# A nanobody against an archaeal nucleotidyltransferase domain

The starting design was a 125-residue nanobody that sat with CDR2 and CDR3 against the C-terminal region of its target, a nucleotidyltransferase domain-containing protein from a Candidatus Pacearchaeota archaeon. Every structure and binding outcome described here came from computational prediction, and none was measured in the laboratory.

Target: MDKKKSIKIIKEFAKKLGKEYDIERIIFFGSRATGNYSRDSDIDLIIVSEDFKGMNRLQRGVNMYNYWPWIIPVDFICLTKNEFNQLKNKITIVQQAIKEGILFN

Starting nanobody: QVQLVESGGGSVQAGGSLRLSCAASGTTSSINAMGWFRQAPGKEREGVAALHRELDFPYYADSVKGRFTVSLDNAKNTVYLQMNSLKPEDTALYYCAANTGGSLKLLSPEVYDYWGQGTQVTVSA

Predicted complex (target, then binder):
Amino acid sequence: MDKKKSIKIIKEFAKKLGKEYDIERIIFFGSRATGNYSRDSDIDLIIVSEDFKGMNRLQRGVNMYNYWPWIIPVDFICLTKNEFNQLKNKITIVQQAIKEGILFN
Amino acid sequence: QVQLVESGGGSVQAGGSLRLSCAASGTTSSINAMGWFRQAPGKEREGVAALHRELDFPYYADSVKGRFTVSLDNAKNTVYLQMNSLKPEDTALYYCAANTGGSLKLLSPEVYDYWGQGTQVTVSA
Repeated sequence: MDKKKSIKIIKEFAKKLGKEYDIERIIFFGSRATGNYSRDSDIDLIIVSEDFKGMNRLQRGVNMYNYWPWIIPVDFICLTKNEFNQLKNKITIVQQAIKEGILFN
Repeated sequence: QVQLVESGGGSVQAGGSLRLSCAASGTTSSINAMGWFRQAPGKEREGVAALHRELDFPYYADSVKGRFTVSLDNAKNTVYLQMNSLKPEDTALYYCAANTGGSLKLLSPEVYDYWGQGTQVTVSA
């Protein structure tokens, strides 16, 4: 699945998710965002929302799969605003995603 | 449409400083990021520095880290490039560019939609 179709799916996901979560931003990153991907490559997403406060990392991800009906593999990195701001300023996967990803408002 | 006007170029000796400005006008609400690029004679245009407005995150080429600072004045819709400790290899035509899309590869010229006419920076030994 090409980058354009991935973007369309992510927009539909964001619209569904936004009905239940106050989503600050979504960043699409990884091989499918850069175009260097295989058929089995995951869609990689950073999701930023204050609604993740009080949830551990596993709960955040599990809850996101309820809004992902597509068969395509997806990985979620779910962060609060503060967690995102701390990780963007260090050598992390989040900082890498900011340098090469696609931002959805 | 977006129009970009650079200023602040000039000649300076090595070790000196210059501050470039780029004023944006038109549909400036569509701008997500602004970047500075440069092109020396016989070379390809290369990314120097960029700033994403919403992420508040600056991007720098390795060759300018620690010497150049990109900043934004929202009231004037103006992005700046403070260039310190200038070297002869910094000599180039410097361009301002505006990104209106979602890509975060902001040191890549291909993701930019609007370009200024350029301002010359010349650094003598």

Numbering runs sequentially along each chain rather than following an antibody scheme. In the binder's CDR2, Leu55, Phe57 and Tyr59 gathered around target Ile98, on a helix, with Tyr59 also hydrogen bonding to its backbone. Nearby, binder Glu54 hydrogen bonded to target Asn105. CDR3 lay along the loop and strand following that helix, pairing backbone to backbone through binder Gly102 with target Leu103 and binder Leu104 with target Gly101. Each variant was built on, and compared with, the working design, meaning the best one up to that point.

## CDR3 along the target's C-terminal strand

The first variant was S103V+K105R. Binder Ser103 only grazed target Gly101, while binder Lys105 rested against target Glu100. With both mutations in place, the nanobody was predicted to bind far more loosely, and they were dropped. The complex could not be modelled reliably. A branched valine might have sat awkwardly beside the backbone pairing, or arginine might have been too bulky, but their effects could not be separated.

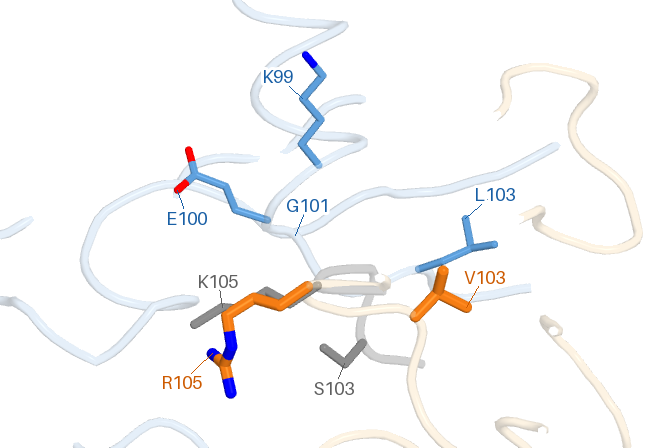
S103V+K105R laid onto the earlier design's pose, with old side chains in gray, new ones in orange, and target Lys99, Glu100, Gly101 and Leu103 in blue. Only one of the repeated predictions is pictured each time, with dashes for its possible hydrogen bonds; some don't hold up in repeat predictions, and the text doesn't count them.

G102R put a long side chain on a binder residue whose only contact had been its backbone bond to target Leu103. In silico this looked like an upgrade, and it became the working design. Arg102 kept that bond, added another to the Leu103 backbone, and lay against target Ile102 and Phe104. Arginine's aliphatic stem can cover nonpolar surface that glycine leaves bare, and these gains apparently outweighed bringing a positive charge near target Lys11.

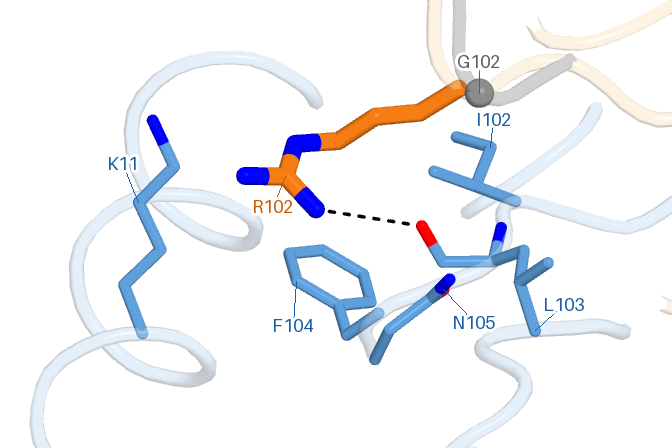
G102R beside target Lys11, Ile102, Leu103 and Phe104.

R102K+L104R changed that arginine along with binder Leu104, which at this stage nestled among target Ile27, Ile98, Gly101 and Leu103. The predicted outlook for binding was strongly negative, and the pair was discarded. No dependable placement emerged. Pushing a charge into so nonpolar a hollow was a plausible cause, although the lysine could also have contributed.

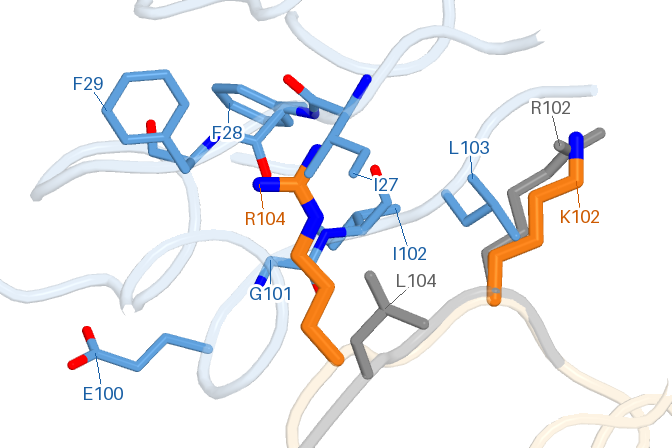
L104R+R102K laid onto the earlier design's pose, near target Ile27, Gly101, Ile102 and Leu103.

## Target lysines at the rim

D56E lengthened an acidic CDR2 residue that met target Lys88 through a backbone hydrogen bond. Predicted binding stayed about where it was, so Asp56 was retained. Glu56 only brushed Lys88 and formed no salt bridge, suggesting that neither acid contributed much there.

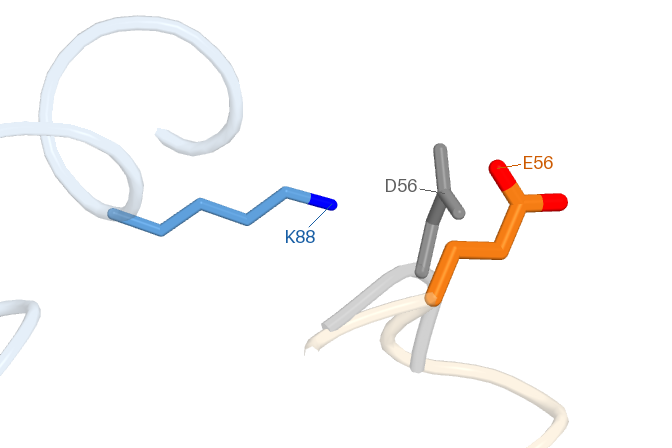
D56E next to target Lys88.

S103E introduced an acid where the binder's serine had made its glancing contact with target Gly101. The computed change was an increase in binding, and the mutation joined G102R in the working design. Glu103 formed a salt bridge with target Lys3, on the N-terminal helix. Glutamate probably supplied both the reach and the complementary charge that serine lacked.

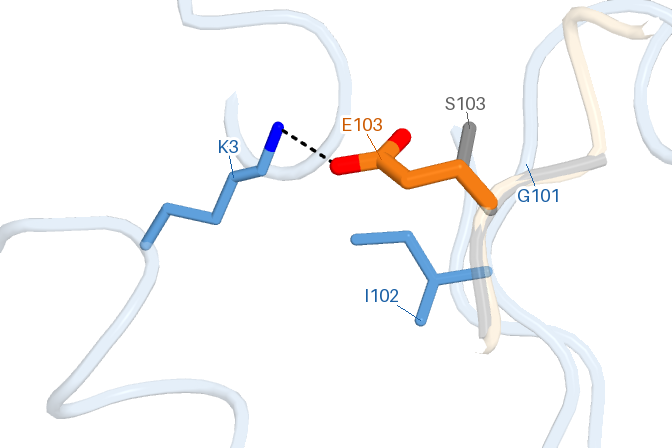
S103E with target Lys3, Gly101 and Ile102.

## The nonpolar surface around target Ile98

F57L+R102K altered both loops. Binder Phe57 lay across target Gln95, Ile98 and Lys99, while binder Arg102 covered target Ile102 and Phe104 and bonded to the Leu103 backbone. Taken together, the mutations appeared to disfavor binding heavily in the prediction, and neither was kept. The nanobody's position was left uncertain. Leucine lacks the flat ring and lysine the broad guanidinium group, so either substitution could have weakened its patch.

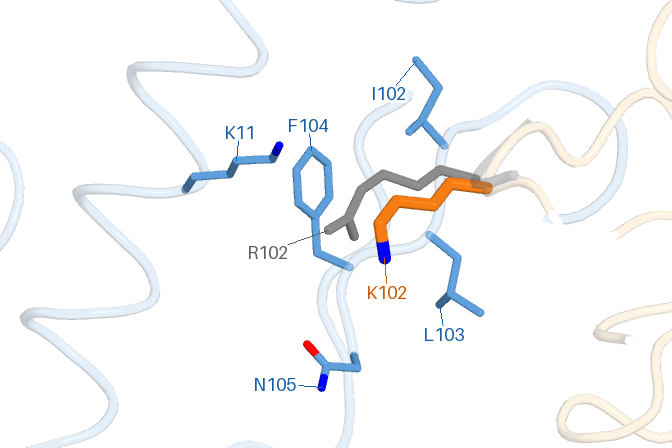
The R102K mutation near target Lys11, Ile102, Leu103 and Phe104.

L104I+K105R made conservative swaps at binder Leu104, in the hollow lined by target Ile27, Ile98 and Leu103, and binder Lys105, against target Glu100. This variant was expected to bind much less tightly and was set aside. Both new residues kept their predecessors' contacts, but CDR2 changed. Binder Leu55 lost target Phe84 and its backbone bond to Lys88 while picking up target Leu103, and binder Phe57 lost target Gln95. The cost seemed to come from a shift in how the whole nanobody sat.

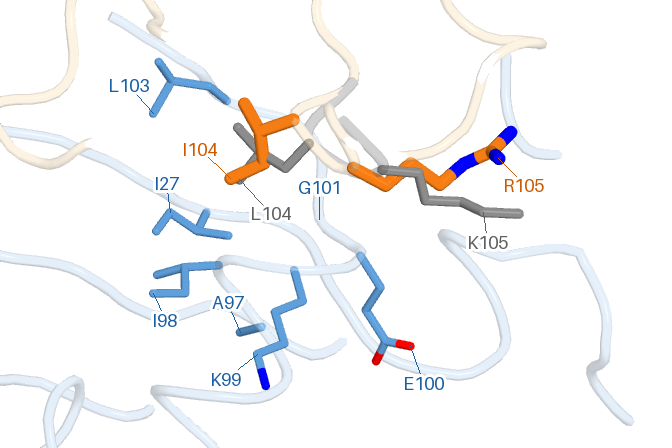
L104I+K105R with target Ile27, Ile98, Glu100, Gly101 and Leu103.

F57M+L104Y replaced the binder's ring over target Gln95, Ile98 and Lys99 with a flexible chain, and its leucine in the hollow with a ring. The computational check showed a major downgrade, leaving the working design unchanged. No trustworthy complex was obtained. Both old residues touched target Ile98, so the pair may have disturbed the centre of the interface from either side.

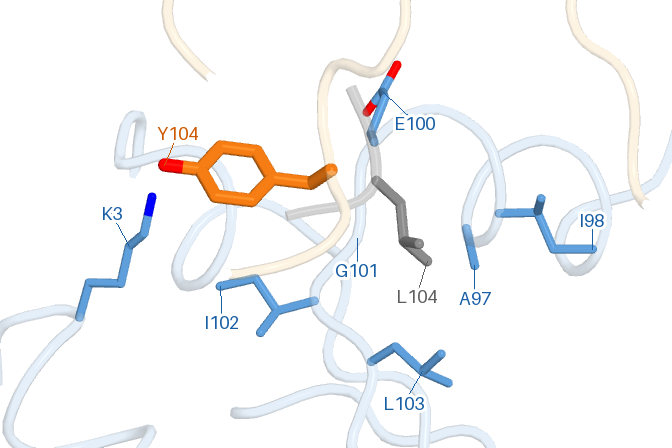
The L104Y mutation laid onto the earlier design's pose, among target Ala97, Ile98, Gly101 and Leu103.

L104N exchanged the binder leucine contacting target Ile27, Ile98 and Leu103 for a polar residue of similar shape. Its modelled binding prospects were far poorer, and it was rejected. The nanobody found no well-defined position. An amide gives up water on burial, and these nonpolar side chains probably offered it no hydrogen bonds in return.

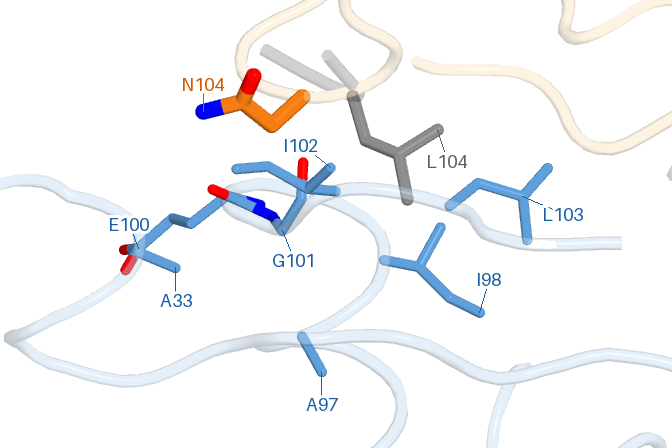
L104N laid onto the earlier design's pose, near target Ala97, Ile98, Gly101 and Leu103.

F57M was then made alone, removing the binder's ring from target Gln95, Ile98 and Lys99. Predicted binding fell sharply, so Phe57 stayed. Met57 still touched Ile98 and reached target Lys88, but it lost Gln95 and Lys99, and in CDR3 binder Lys105 parted from target Glu100. Hydrophobicity alone seemed insufficient, with a broad, rigid ring better able to span this face of the helix.

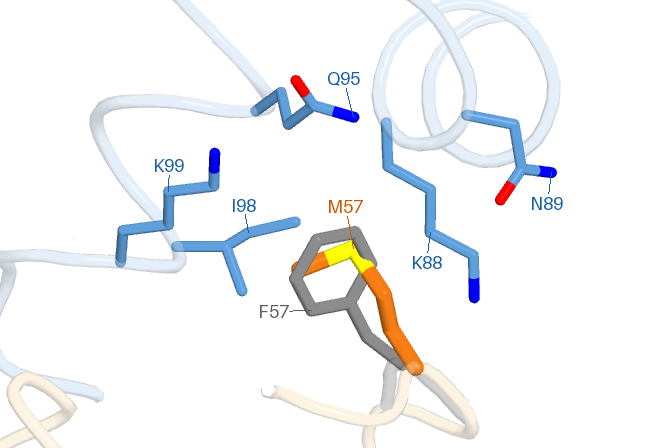
F57M with target Lys88, Gln95, Ile98 and Lys99.

L104I, also made alone, moved the branch point of the binder side chain sitting among target Ile27, Ile98, Gly101 and Leu103. The calculated change was a large decrease in binding, and leucine was retained. Ile104 kept the same partners and the backbone bond, yet binder Leu55 again lost target Phe84 and Lys88, and binder Phe57 lost target Gln95. New contacts, from binder His52 and Leu55 to target Leu103 and a salt bridge from binder Asp56 to target Arg25, did not compensate. Isoleucine was therefore enough to produce the losses seen in L104I+K105R, perhaps because branching next to the backbone altered the seating of the loops.

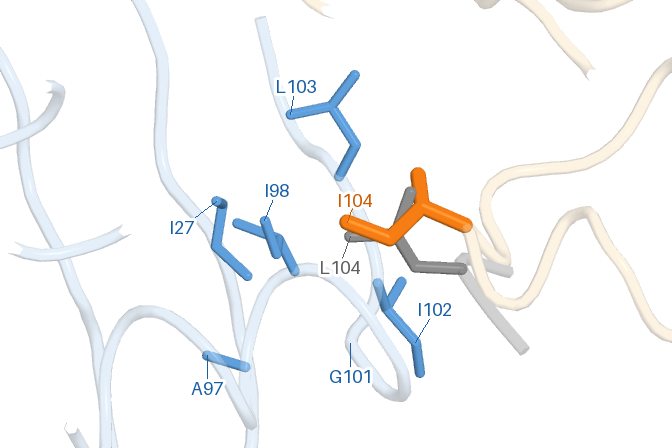
L104I among target Ile27, Ile98, Gly101 and Leu103.

E54S+L55T shortened neighbouring CDR2 residues. Binder Glu54 had hydrogen bonded to target Asn105, and binder Leu55 had lain against target Arg25, Phe84 and Ile98, with a backbone bond to Lys88. As a pair, they were predicted to work strongly against binding and were not carried forward. Ser54 merely skimmed target Arg25 and Leu103, Thr55 only just reached Arg25, and binder Lys105 lost target Glu100. The smaller side chains probably left this flank underfilled, though their individual shares were unknown.

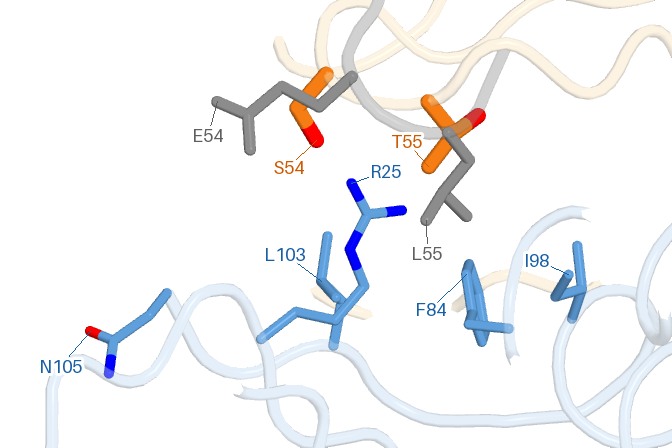
L55T+E54S with target Arg25, Phe84, Ile98, Leu103 and Asn105.

L104D placed a carboxylate where the binder's leucine met target Ile27, Ile98 and Leu103. The resulting nanobody was modelled as a far looser binder and was abandoned. It could not be placed with any certainty. Stripping water from a charge costs even more than from an amide, and the hollow's nonpolar lining presumably could not repay it.

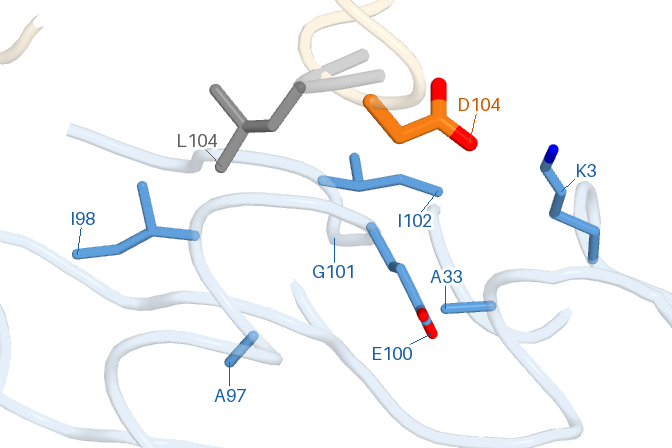
L104D laid onto the earlier design's pose, near target Ala97, Ile98, Glu100 and Gly101.

L104F offered a larger nonpolar side chain to the same target residues, Ile27, Ile98 and Leu103. In silico it was a substantial step down, and the working design kept Leu104. Again there was no convincing binding geometry. The ring may have been too large to fit while preserving the backbone bond to target Gly101. Together with isoleucine, this suggested that the hollow selected for shape as well as hydrophobicity.

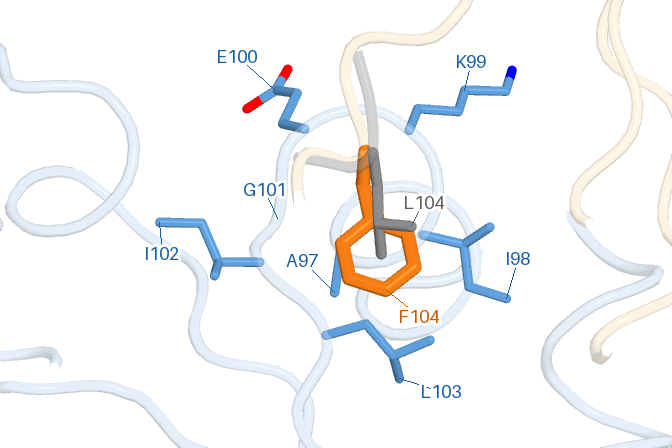
L104F laid onto the earlier design's pose, among target Ala97, Ile98, Gly101 and Leu103.

## The turn at target Glu100 and Gly101

P58T+K105Q changed binder Pro58, which had no persistent contact with the target, and binder Lys105, which leaned on target Glu100. The predicted outlook for binding was positive, and both mutations entered the working design. Gln105 stayed against Glu100 and gained a hydrogen bond to its backbone, while Thr58 made no lasting contact. Lysine had shown no salt bridge there, so a neutral amide may have suited the end of the helix better. Replacing proline could also have relaxed CDR2 between Phe57 and Tyr59, so the gain could not be assigned to either mutation.

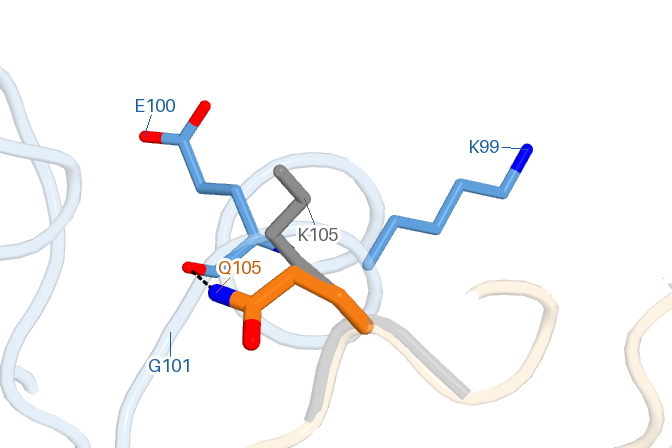
The K105Q mutation beside target Lys99, Glu100 and Gly101.

L104I was made again in this new background, where binder Leu104 touched target Ile98, Gly101 and Leu103. Computed binding went down, though less steeply than before, and the mutation was not kept. Ile104 held those contacts and the backbone bond to Gly101, but neighbouring binder Gln105 lost its hydrogen bond to the target Glu100 backbone. Once more, isoleucine seemed to exact its cost by displacing other residues.

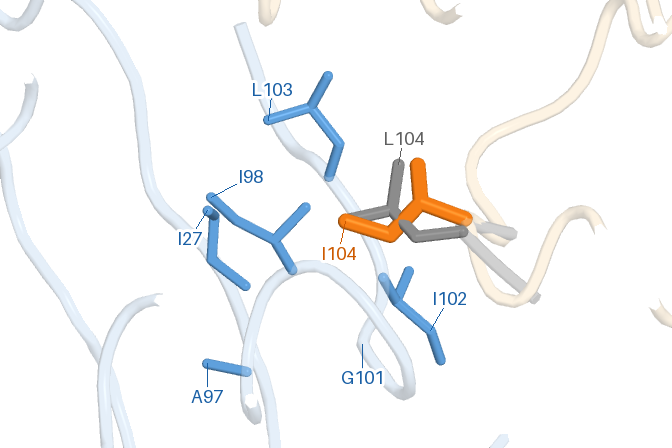
L104I with target Ala97, Ile98, Gly101 and Leu103.

## The assembled interface

The best design overall carried P58T+G102R+S103E+K105Q. It was predicted to bind far better than the starting nanobody, with a confidently modelled interface. In that model, binder Glu54 formed a salt bridge with target Arg25, and binder Glu103 also rested against target Ile102.

Final nanobody: QVQLVESGGGSVQAGGSLRLSCAASGTTSSINAMGWFRQAPGKEREGVAALHRELDFTYYADSVKGRFTVSLDNAKNTVYLQMNSLKPEDTALYYCAANTGRELQLLSPEVYDYWGQGTQVTVSA

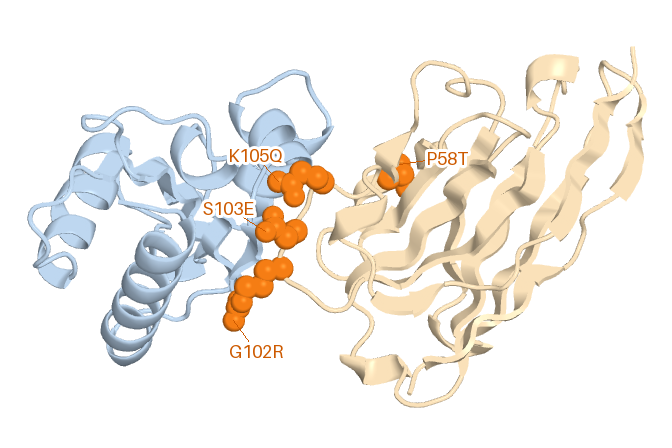
The whole final complex, with the target in pale blue, the binder in pale orange, and the side chains that differ from the start as orange spheres.

The predictions favored a closely fitted nonpolar centre around target Ile98 and Leu103, held in register by CDR3 backbone bonds to target Gly101 and Leu103. On the binder, that meant leucine at 104 and an aromatic ring at 57. Glu54 and Leu55 were best left intact, on the evidence of their joint replacement, and Tyr59 contacted the helix but was never varied.

Around that centre, the predictions favored long polar side chains on the binder: arginine at 102 to cover target Ile102 and Phe104, glutamate at 103 to reach target Lys3, and glutamine at 105, tested only alongside Thr58, to bond with the target Glu100 backbone. Either acid served at 56. They argued against polar, charged, aromatic or β-branched residues at binder position 104, trading the ring at 57 for a flexible chain, and shortening 54 and 55 together.